# Substitutions at a nanobody interface with an FMN-binding domain protein

The surface this nanobody covers combines a helix bearing hydrophobic and basic side chains, an acidic stretch of strand, and neighbouring loop and helix residues. It belongs to a pyridoxamine 5'-phosphate oxidase Alr4036 family FMN-binding domain-containing protein from Phaeodactylibacter.

Target sequence: MERFDNPDKFLHDAWHLLIKAAIKRKGDYQKPSVATIDTDGFARQRVIVLREVDLQNRQLTFFTDARSPKVGDLRNHPYLSCLFWDERKKVQIRMNGKTILEQGSESCRQYWDRLPVQGRSSYAALSAPGTPQKTDNVPLPDHWHDEMDLQETAYAFEHFMVIRSQVYRADLLHLHHEGHQRAKFSYQDGAWAGSWVAP

Starting nanobody (VHH): EVQLVESGGGLVQPGGSLTLSCAASGFTVSSYVMAWYRQAPGKKRELVAFITRHGYIDYMDSVKGRFTISRDNAKNSVYLQMNSLRAEDTAVYYCAAILVLGEPDSWGQGTLVTVSS

This is the structural model for those sequences.
């Protein structure tokens, strides 16, 4: 990937890379590492799937199980730190945002209605994520199968949650053989402000 | 019952123009990411242009400045205006409605564009 001419171009291209990753539903940027802070003040991280990007509103959308420990973290401390890395491009994108958790809304219903049975299975599990169990499989109800009627999956919607992260800071790093580039940005008063910084 | 029907393909000389149309039924085009893909003989299907639910538009590099995607919600249709056509634009063009998850839910049958003297 060519070196960026200026910080604003770098930010513009970083946003567009994330939009394309969400649309193509593949590539390294689709599966960022995201961090929350637990009630004891320790960072917790996991890989999560980037579902949608709204550039106009600076919003990243993720799905989660409402029973997941990350939801408790975000209710107590509503900030999400996202790290995106592409091995081919050698571009790291970090975006920090304030979160809104949505459950049971019309918007949640619109996303849910587009999920196939297979995509709903995580939310149908009989136990919350992280619950101890004797087996290594997903604890789905006995009647669950990929060909079942979508209406029979409707009970799992109660566990479906949308995380929206409204990004207020970005930190972009490009590793390049002709010299590394790093730029930092903050969103203030309706505009991005940023500059080159030392890599 | 979801359907996407492409039209407007044909034979055109290099430098010429075509407008592809995609009529949708069974769903509302403004609720999806709508896209045009193309597949040339012996090549993989590639994303040409898309328009998101939020109105963001982008193109593959080789068509940028020559092609324009648009959406008409009243007609429940998506268009691809193709200008300054080149031989390498020869392909079957497909309209797609892209869900937030998984593969595109619906594809059209495709419309052939041939750019030749």
């Amino acid at each position: 990937m060519e070196r960026f001419d200026n910080p604003d171009k770098f930010l513009h291209d970083a946003w567009h890379l994330l939009i394309k990753a969400a649309i193509k539903r593949k590539g390294d940027y689709q599966k960022p590492s995201v961090a929350t802070i637990d009630t004891d003040g320790f960072a917790r991280q996991r890989v999560i799937v980037l579902r949608e990007v709204d550039l106009q509103n600076r919003q990243l959308t993720f799905f989660t199980d409402a029973r997941s420990p990350k939801v408790g973290d975000l209710r107590n401390h509503p900030y999400l730190s996202c790290l995106f890395w592409d091995e081919r491009k050698k571009v790291q994108i970090r975006m920090n945002g304030k979160t809104i958790l949505e459950q049971g809304s019309e918007s949640c219903r619109q996303y849910w209605d587009r999920l196939p049975v297979q995509g709903r299975s995580s939310y149908a599990a009989l136990s919350a994520p992280g619950t101890p169990q004797k087996t290594d499989n997903v604890p789905l109800p006995d009647h669950w199968h990929d060909e079942m009627d979508l209406q029979e999956t409707a009970y799992a919607f109660e566990h479906f949650m949308v995380i929206r992260s409204q990004v207020y800071r970005a930190d972009l790093l490009h590793l390049h053989h002709e010299g590394h580039q790093r730029a930092k940005f903050s969103y203030q008063d309706g505009a991005w402000a940023g500059s080159w910084v030392a890599p | 019952e979801v359907q996407l029907v492409e039209s407007g393909g044909g034979l055109v000389q290099p430098g010429g123009s075509l407008t592809l149309s995609c009529a949708a039924s069974g769903f509302t085009v403004s609720s999806y990411v709508m896209a045009w893909y193309r597949q040339a003989p012996g090549k993989k299907r590639e994303l040409v242009a898309f328009i998101t639910r939020h109105g963001y538009i982008d193109y593959m590099d080789s068509v940028k400045g020559r092609f324009t995607i648009s959406r008409d919600n009243a007609k429940n249709s998506v268009y691809l205006q193709m200008n300054s056509l080149r031989a390498e634009d020869t392909a079957v063009y497909y309209c797609a409605a892209i869900l937030v998850l998984g593969e595109p839910d619906s594809w059209g049958q495709g419309t052939l564009v041939t750019v030749s003297s």

Every structure and binding outcome here comes from computation, with no measurement behind it. Numbering runs sequentially along each chain and follows no antibody scheme. All substitutions are in the binder, and each mutant is made from, and compared with, the best design so far.

## 1. Mutant p.Arg53Leu/p.Gly102Asp

Binder Arg53, in CDR2, forms a salt bridge with target Glu52 and a hydrogen bond with Tyr111, close to the like-charged Arg114. Gly102, in CDR3, grazes target Arg25. Would you expect p.Arg53Leu/p.Gly102Asp to loosen the binder's hold?

Prediction: Yes, the modelled hold loosens, and the starting design stays. No reliable pose emerges. Leucine cannot make arginine's polar bonds, a plausible cost, although either substitution could be responsible.

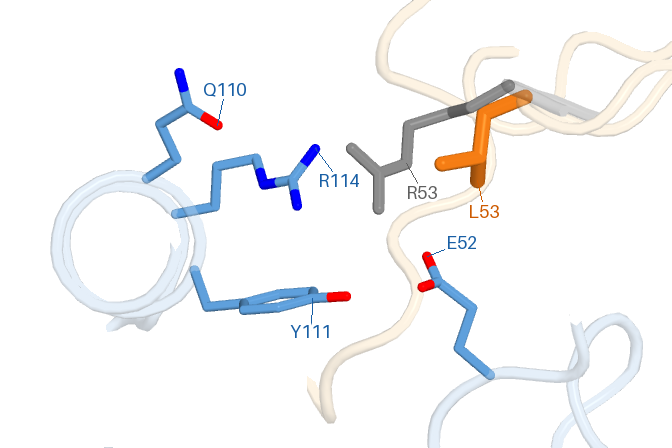
Close-up of p.Arg53Leu, with the old side chain gray, the new one orange, and target Glu52, Tyr111 and Arg114 blue. The close-ups each come from a single predicted structure, whose polar contacts are dashed; the text counts only contacts that most of the models share.

## 2. Mutant p.Tyr56Glu

Tyr56, in CDR2, hydrogen-bonds to target His16 and rests against His16, Ile19 and Leu55. What verdict describes the binding consequence of p.Tyr56Glu?

Prediction: Improvement. This becomes the best design so far. Glu56 gives up target His16, keeps Ile19 and Leu55, and hydrogen-bonds to the Leu55 backbone. That bond may outweigh having the negative target Asp54 nearby. Elsewhere, binder Leu47 meets target Lys24, while binder Asp58 presses against target Lys20 and binder Lys64 approaches that lysine's like charge.

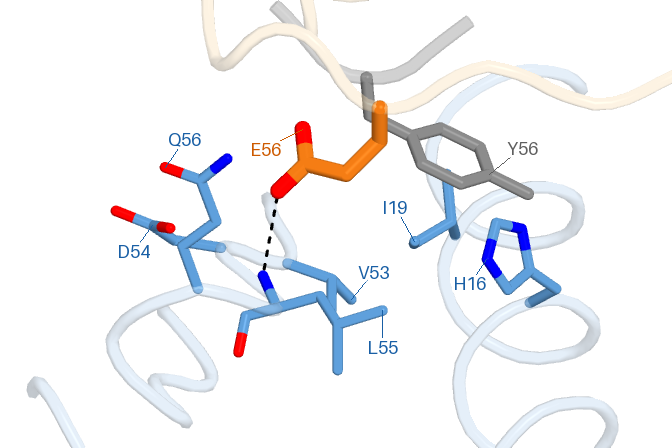
The p.Tyr56Glu substitution beside target His16, Ile19, Asp54 and Leu55.

## 3. Mutant p.Ile57Val

Ile57, in CDR2, makes only glancing contact with target His16. Does p.Ile57Val weaken binding?

Prediction: No, predicted binding is about the same, and Ile57 is retained. Valine is just as peripheral to His16, so removing a methyl group probably matters little. Binder Leu101 gains contact with target Leu115, without evident benefit.

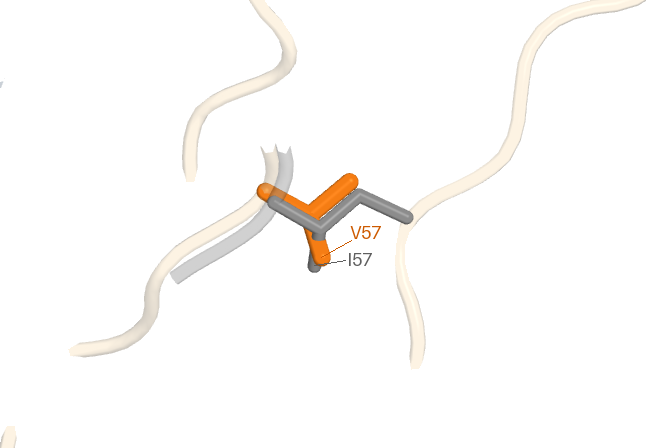
The p.Ile57Val substitution, with no target residue near enough to draw.

## 4. Mutant p.Glu56Leu

Binder Glu56 lies against target Ile19 and Leu55 and bonds to the Leu55 backbone, near Asp54. Would you expect p.Glu56Leu to loosen the hold?

Prediction: Yes, the computed hold loosens greatly, so Glu56 stays. The mutant cannot be placed with confidence. Leucine might seem suited to these hydrophobic neighbours, but its side chain cannot accept a hydrogen bond, which likely matters more.

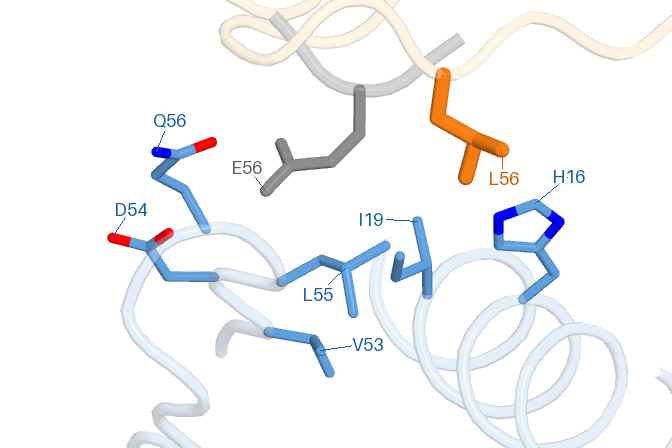
The p.Glu56Leu substitution among target Ile19, Asp54 and Leu55.

## 5. Mutant p.Glu56Trp

The same CDR2 glutamate, bonded to the backbone of target Leu55, occupies a position that is aromatic in the starting design. Which word sums up the effect of p.Glu56Trp on binding?

Prediction: Decline, and a large one. Glu56 is kept, and the mutant's contacts are uncertain. Tryptophan is bulkier than either glutamate or tyrosine and lacks their side-chain oxygen, so both fit and hydrogen bonding may suffer.

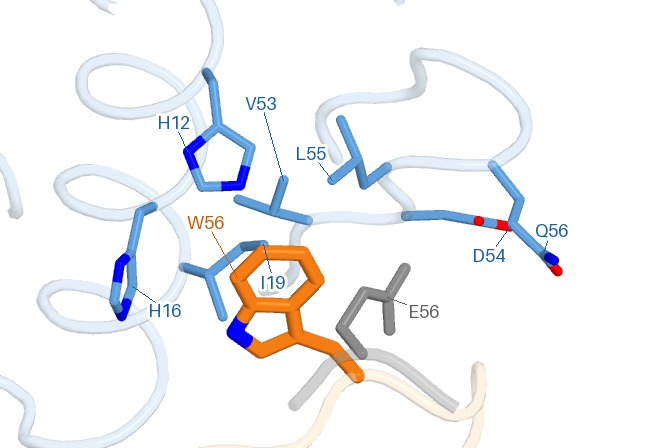
The p.Glu56Trp substitution with target His12, His16, Ile19 and Leu55.

## 6. Mutant p.Thr52Ser/p.Asp58Asn

In CDR2, Thr52 brushes target Ile19 and Ile23. Binder Asp58 hydrogen-bonds to target His16 and lies against Lys20 in a salt bridge. Does p.Thr52Ser/p.Asp58Asn weaken binding?

Prediction: Yes, predicted binding is far weaker, and neither substitution is kept. There is no dependable structure to inspect. Removing the charge that pairs with Lys20 is a likely cause, but the serine's effect cannot be separated from it.

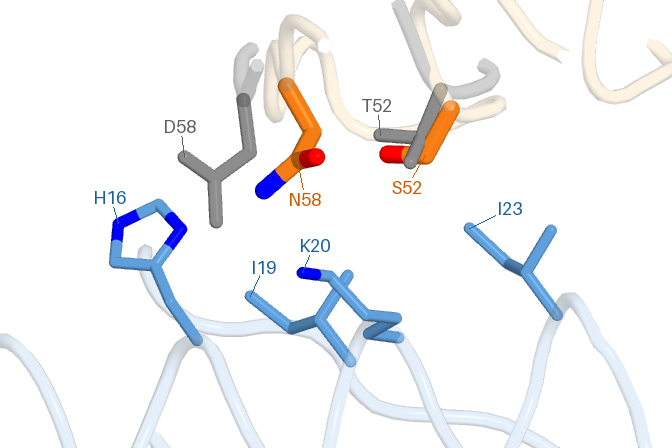
The p.Thr52Ser/p.Asp58Asn pair with target His16, Ile19, Lys20 and Ile23.

## 7. Mutant p.Val33Leu

Val33, in CDR1, makes a hydrophobic contact with Ile23 on the target helix. Would you expect p.Val33Leu to loosen the binder's grip?

Prediction: Yes, the expected grip is much looser, and Val33 remains. The mutant settles into no convincing pose. Since leucine is also hydrophobic, shape is the probable issue: its longer side chain may not fit where valine does.

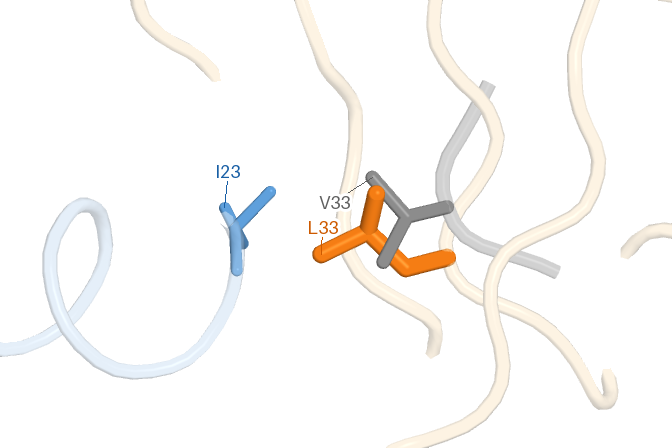
The p.Val33Leu substitution next to target Ile23.

## 8. Mutant p.Val33Ser/p.Thr52Tyr

Binder Val33 rests on target Ile23, while binder Thr52 only skims Ile19 and Ile23. What does p.Val33Ser/p.Thr52Tyr do to binding?

Prediction: Decline. The computed loss is large, the pose is unresolved, and the pair is dropped. Serine offers less hydrophobic surface, and tyrosine may crowd the target helix. Either could account for the result.

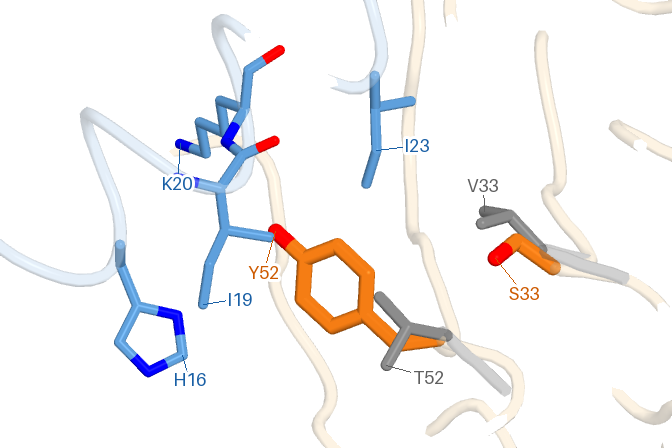
The p.Val33Ser/p.Thr52Tyr mutant laid onto the earlier design's pose, with target Ile19, Lys20 and Ile23.

## 9. Mutant p.Val100Gln/p.Leu101Lys

In CDR3, Val100 sits against target Tyr111. Binder Leu101 touches target Arg51 and uses its own backbone to hydrogen-bond to Arg25. Does p.Val100Gln/p.Leu101Lys weaken binding?

Prediction: No, it greatly strengthens predicted binding, and both substitutions join Glu56 in the best design so far. Gln100 now lies against target Pro116. Lys101 hydrogen-bonds to the backbones of target Ala21 and Leu50 and nestles among Ala22, Lys24, Gln30 and Val49. Binder Leu47 loses its contact with Lys24.

Lysine combines a long hydrocarbon stem for packing with a charged tip that can donate hydrogen bonds to backbone carbonyls. That plausibly helps here, although Gln100 may share the credit.

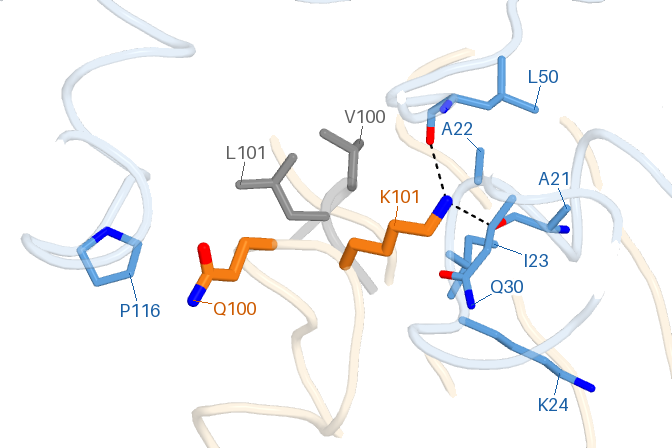
The p.Val100Gln/p.Leu101Lys pair with target Ala21, Lys24, Gln30, Leu50 and Pro116.

## 10. Mutant p.Phe50Asp/p.Leu99Asp

Phe50, in CDR2, covers target Ile19, Lys20 and Ile23. Leu99, in CDR3, just reaches target Arg114. Would you expect p.Phe50Asp/p.Leu99Asp to loosen the hold?

Prediction: Yes, the modelled hold loosens sharply, and both are discarded. No trustworthy pose is found. Despite the basic target residues nearby, putting a charge against the isoleucines in place of an aromatic ring is probably costly. Asp99 may also contribute.

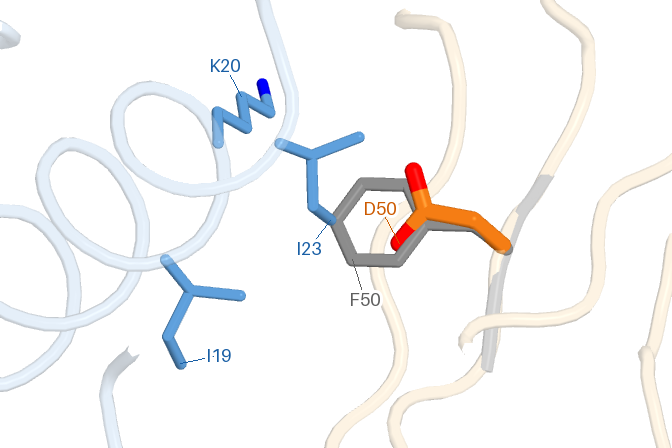
The p.Phe50Asp substitution laid onto the earlier design's pose, with target Ile19, Lys20 and Ile23.

## 11. Mutant p.Val33Pro/p.Leu99Asn

Binder Val33 contacts target Ile23, and binder Leu99 lightly meets target Arg114. What verdict captures the binding consequence of p.Val33Pro/p.Leu99Asn?

Prediction: Decline, by a wide margin, so neither is carried forward. Pro33 still contacts Ile23 and Asn99 still grazes Arg114, so the local contacts do not explain it. Elsewhere, binder Asp58 loses its bond to target His16 and its packing against Lys20, and binder Arg53 nears the like-charged target Arg164. The interface may have shifted unfavorably, even though binder Leu47 and Thr52 gain contacts.

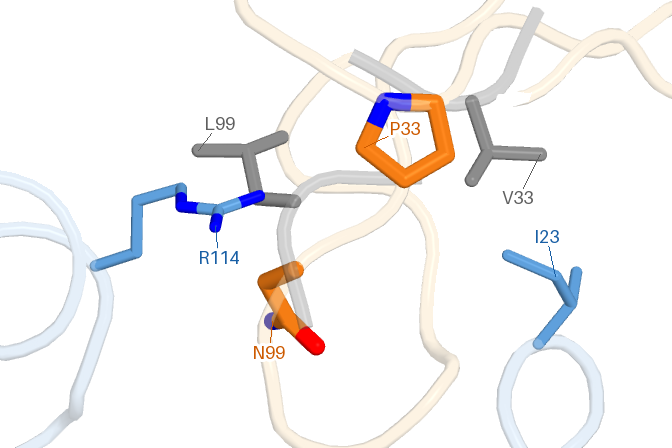
The p.Val33Pro/p.Leu99Asn pair with target Ile23 and Arg114.

## 12. Mutant p.His54Asn/p.Lys101Ile

His54, in CDR2, touches and hydrogen-bonds to target Glu52 and Asp54. Binder Lys101 bonds to the backbones of target Ala21 and Leu50. Does p.His54Asn/p.Lys101Ile weaken binding?

Prediction: Yes, computed binding falls steeply, so His54 and Lys101 stay. The mutant's placement is uncertain. Isoleucine cannot reproduce lysine's side-chain bonds, and asparagine may suit the acidic strand less well, but their separate costs are unknown.

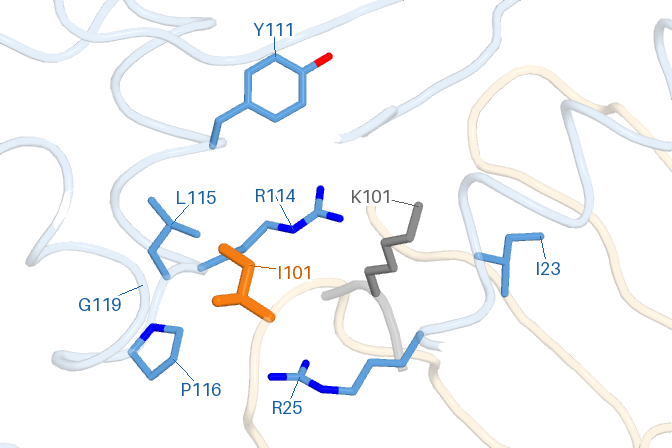
The p.Lys101Ile substitution laid onto the earlier design's pose, with target Ile23, Arg25, Tyr111 and Leu115.

## 13. Mutant p.Glu56Ile

Binder Glu56 still touches target Ile19 and Leu55 and bonds to the latter's backbone. Would you expect p.Glu56Ile to loosen the hold?

Prediction: Yes, the predicted hold is far looser, and the substitution is rejected. No clear binding arrangement appears. As with leucine, hydrophobic surface seems unable to replace a polar group at this position.

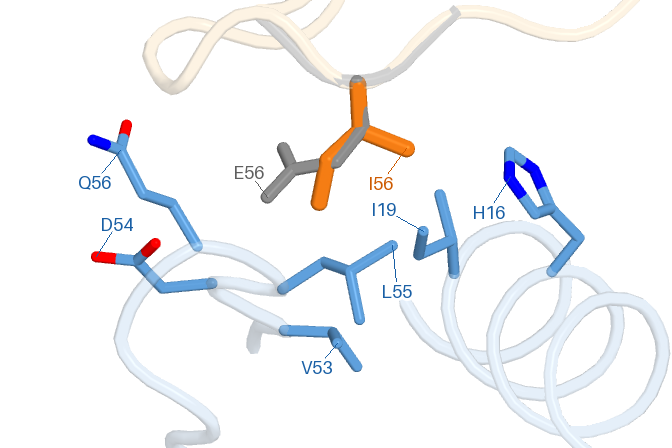
The p.Glu56Ile substitution laid onto the earlier design's pose, with target Ile19, Asp54 and Leu55.

## 14. Mutant p.Tyr32Leu/p.Glu56Asp

Tyr32, in CDR1, has no consistent target contact, whereas binder Glu56 engages target Ile19 and Leu55. Which verdict describes the effect of p.Tyr32Leu/p.Glu56Asp on binding?

Prediction: Improvement. Both enter the best design so far. Leu32 gains contact with target Arg114. Asp56 preserves glutamate's interactions, including the Leu55 backbone bond, and remains near target Asp54. The gain may come from the new packing, a better fit of the shorter acid, or both.

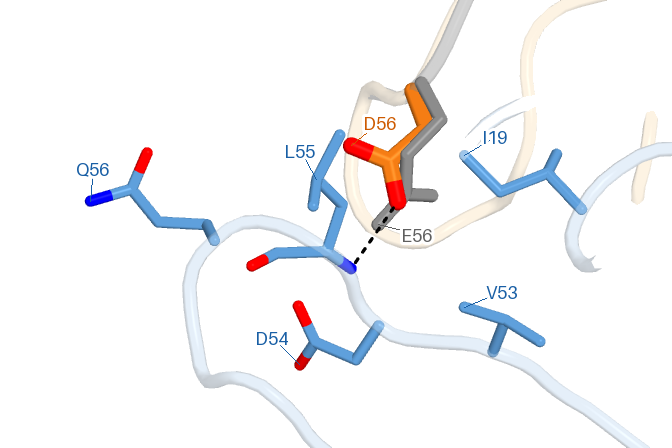
The p.Glu56Asp substitution with target Ile19, Asp54 and Leu55.

## 15. Mutant p.Ser31Asp/p.Asp56Asn

The backbone of Ser31, in CDR1, hydrogen-bonds to target Arg114. Binder Asp56 bonds to the backbone of target Leu55, close to the like-charged Asp54. Does p.Ser31Asp/p.Asp56Asn weaken binding?

Prediction: Yes, modelled binding weakens, and neither is adopted. Asp31 keeps the bond to Arg114, and Asn56 keeps its packing and hydrogen bond while removing the like-charge pairing. These contacts offer no explanation for the decline.

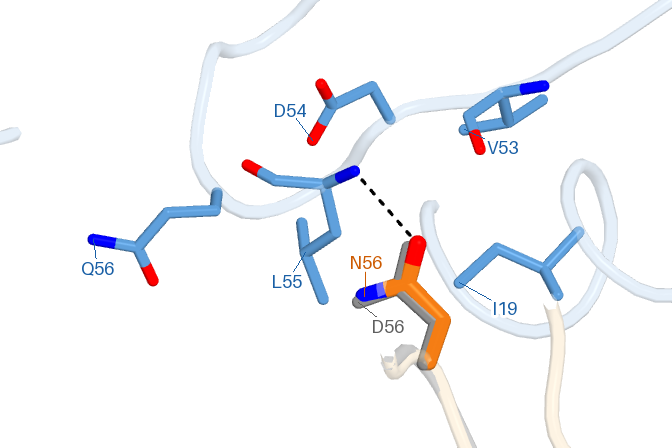
The p.Asp56Asn substitution near target Ile19, Asp54 and Leu55.

## 16. Mutant p.Arg53Tyr

Binder Arg53 pairs with target Glu52 and hydrogen-bonds to Tyr111, while lying near the positive Arg114 and Arg164. Would you expect p.Arg53Tyr to loosen the hold?

Prediction: Yes, the expected hold loosens greatly, and Arg53 stays. The mutant has no well-defined pose. This lone substitution suggests that arginine's interactions, particularly the salt bridge, are worth more than relief from nearby positive charges.

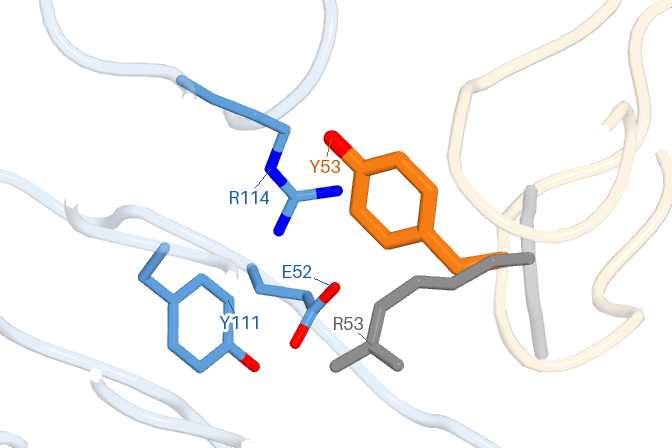
The p.Arg53Tyr substitution with target Glu52, Tyr111 and Arg114.

## What this target wants from a binder

The best design overall is mutant 14, which carries p.Tyr32Leu/p.Tyr56Asp/p.Val100Gln/p.Leu101Lys relative to the start. Its predicted binding is far better than the starting design's, and its interface is confidently modelled.

Final sequence: EVQLVESGGGLVQPGGSLTLSCAASGFTVSSLVMAWYRQAPGKKRELVAFITRHGDIDYMDSVKGRFTISRDNAKNSVYLQMNSLRAEDTAVYYCAAILQKGEPDSWGQGTLVTVSS

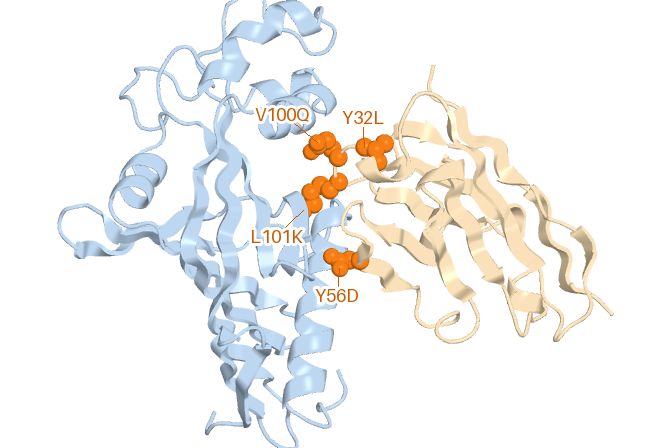
The whole final complex, with the target pale blue, the binder pale orange and side chains that differ from the start as orange spheres.

Against the target helix, the predictions favor a compact hydrophobic Val33 and an aromatic Phe50 over the patch formed by target Ile19 and Ile23, with an acidic Asp58 facing target His16 and Lys20. Along the acidic strand, they favor binder Arg53 paired with target Glu52, and binder His54 hydrogen-bonded to target Glu52 and Asp54.

They also favor side chains that reach the target's backbone: an acid at binder position 56 for target Leu55, and lysine at 101, introduced alongside Gln100, for target Ala21 and Leu50. Binder Leu32 adds packing against target Arg114, though its individual benefit is untested.

The clearest things to avoid in the binder, according to the predictions, are leucine, isoleucine or tryptophan at 56, leucine at 33, and tyrosine at 53. Paired substitutions also caution against charging position 50, neutralizing 58, or removing the polar tip at 101.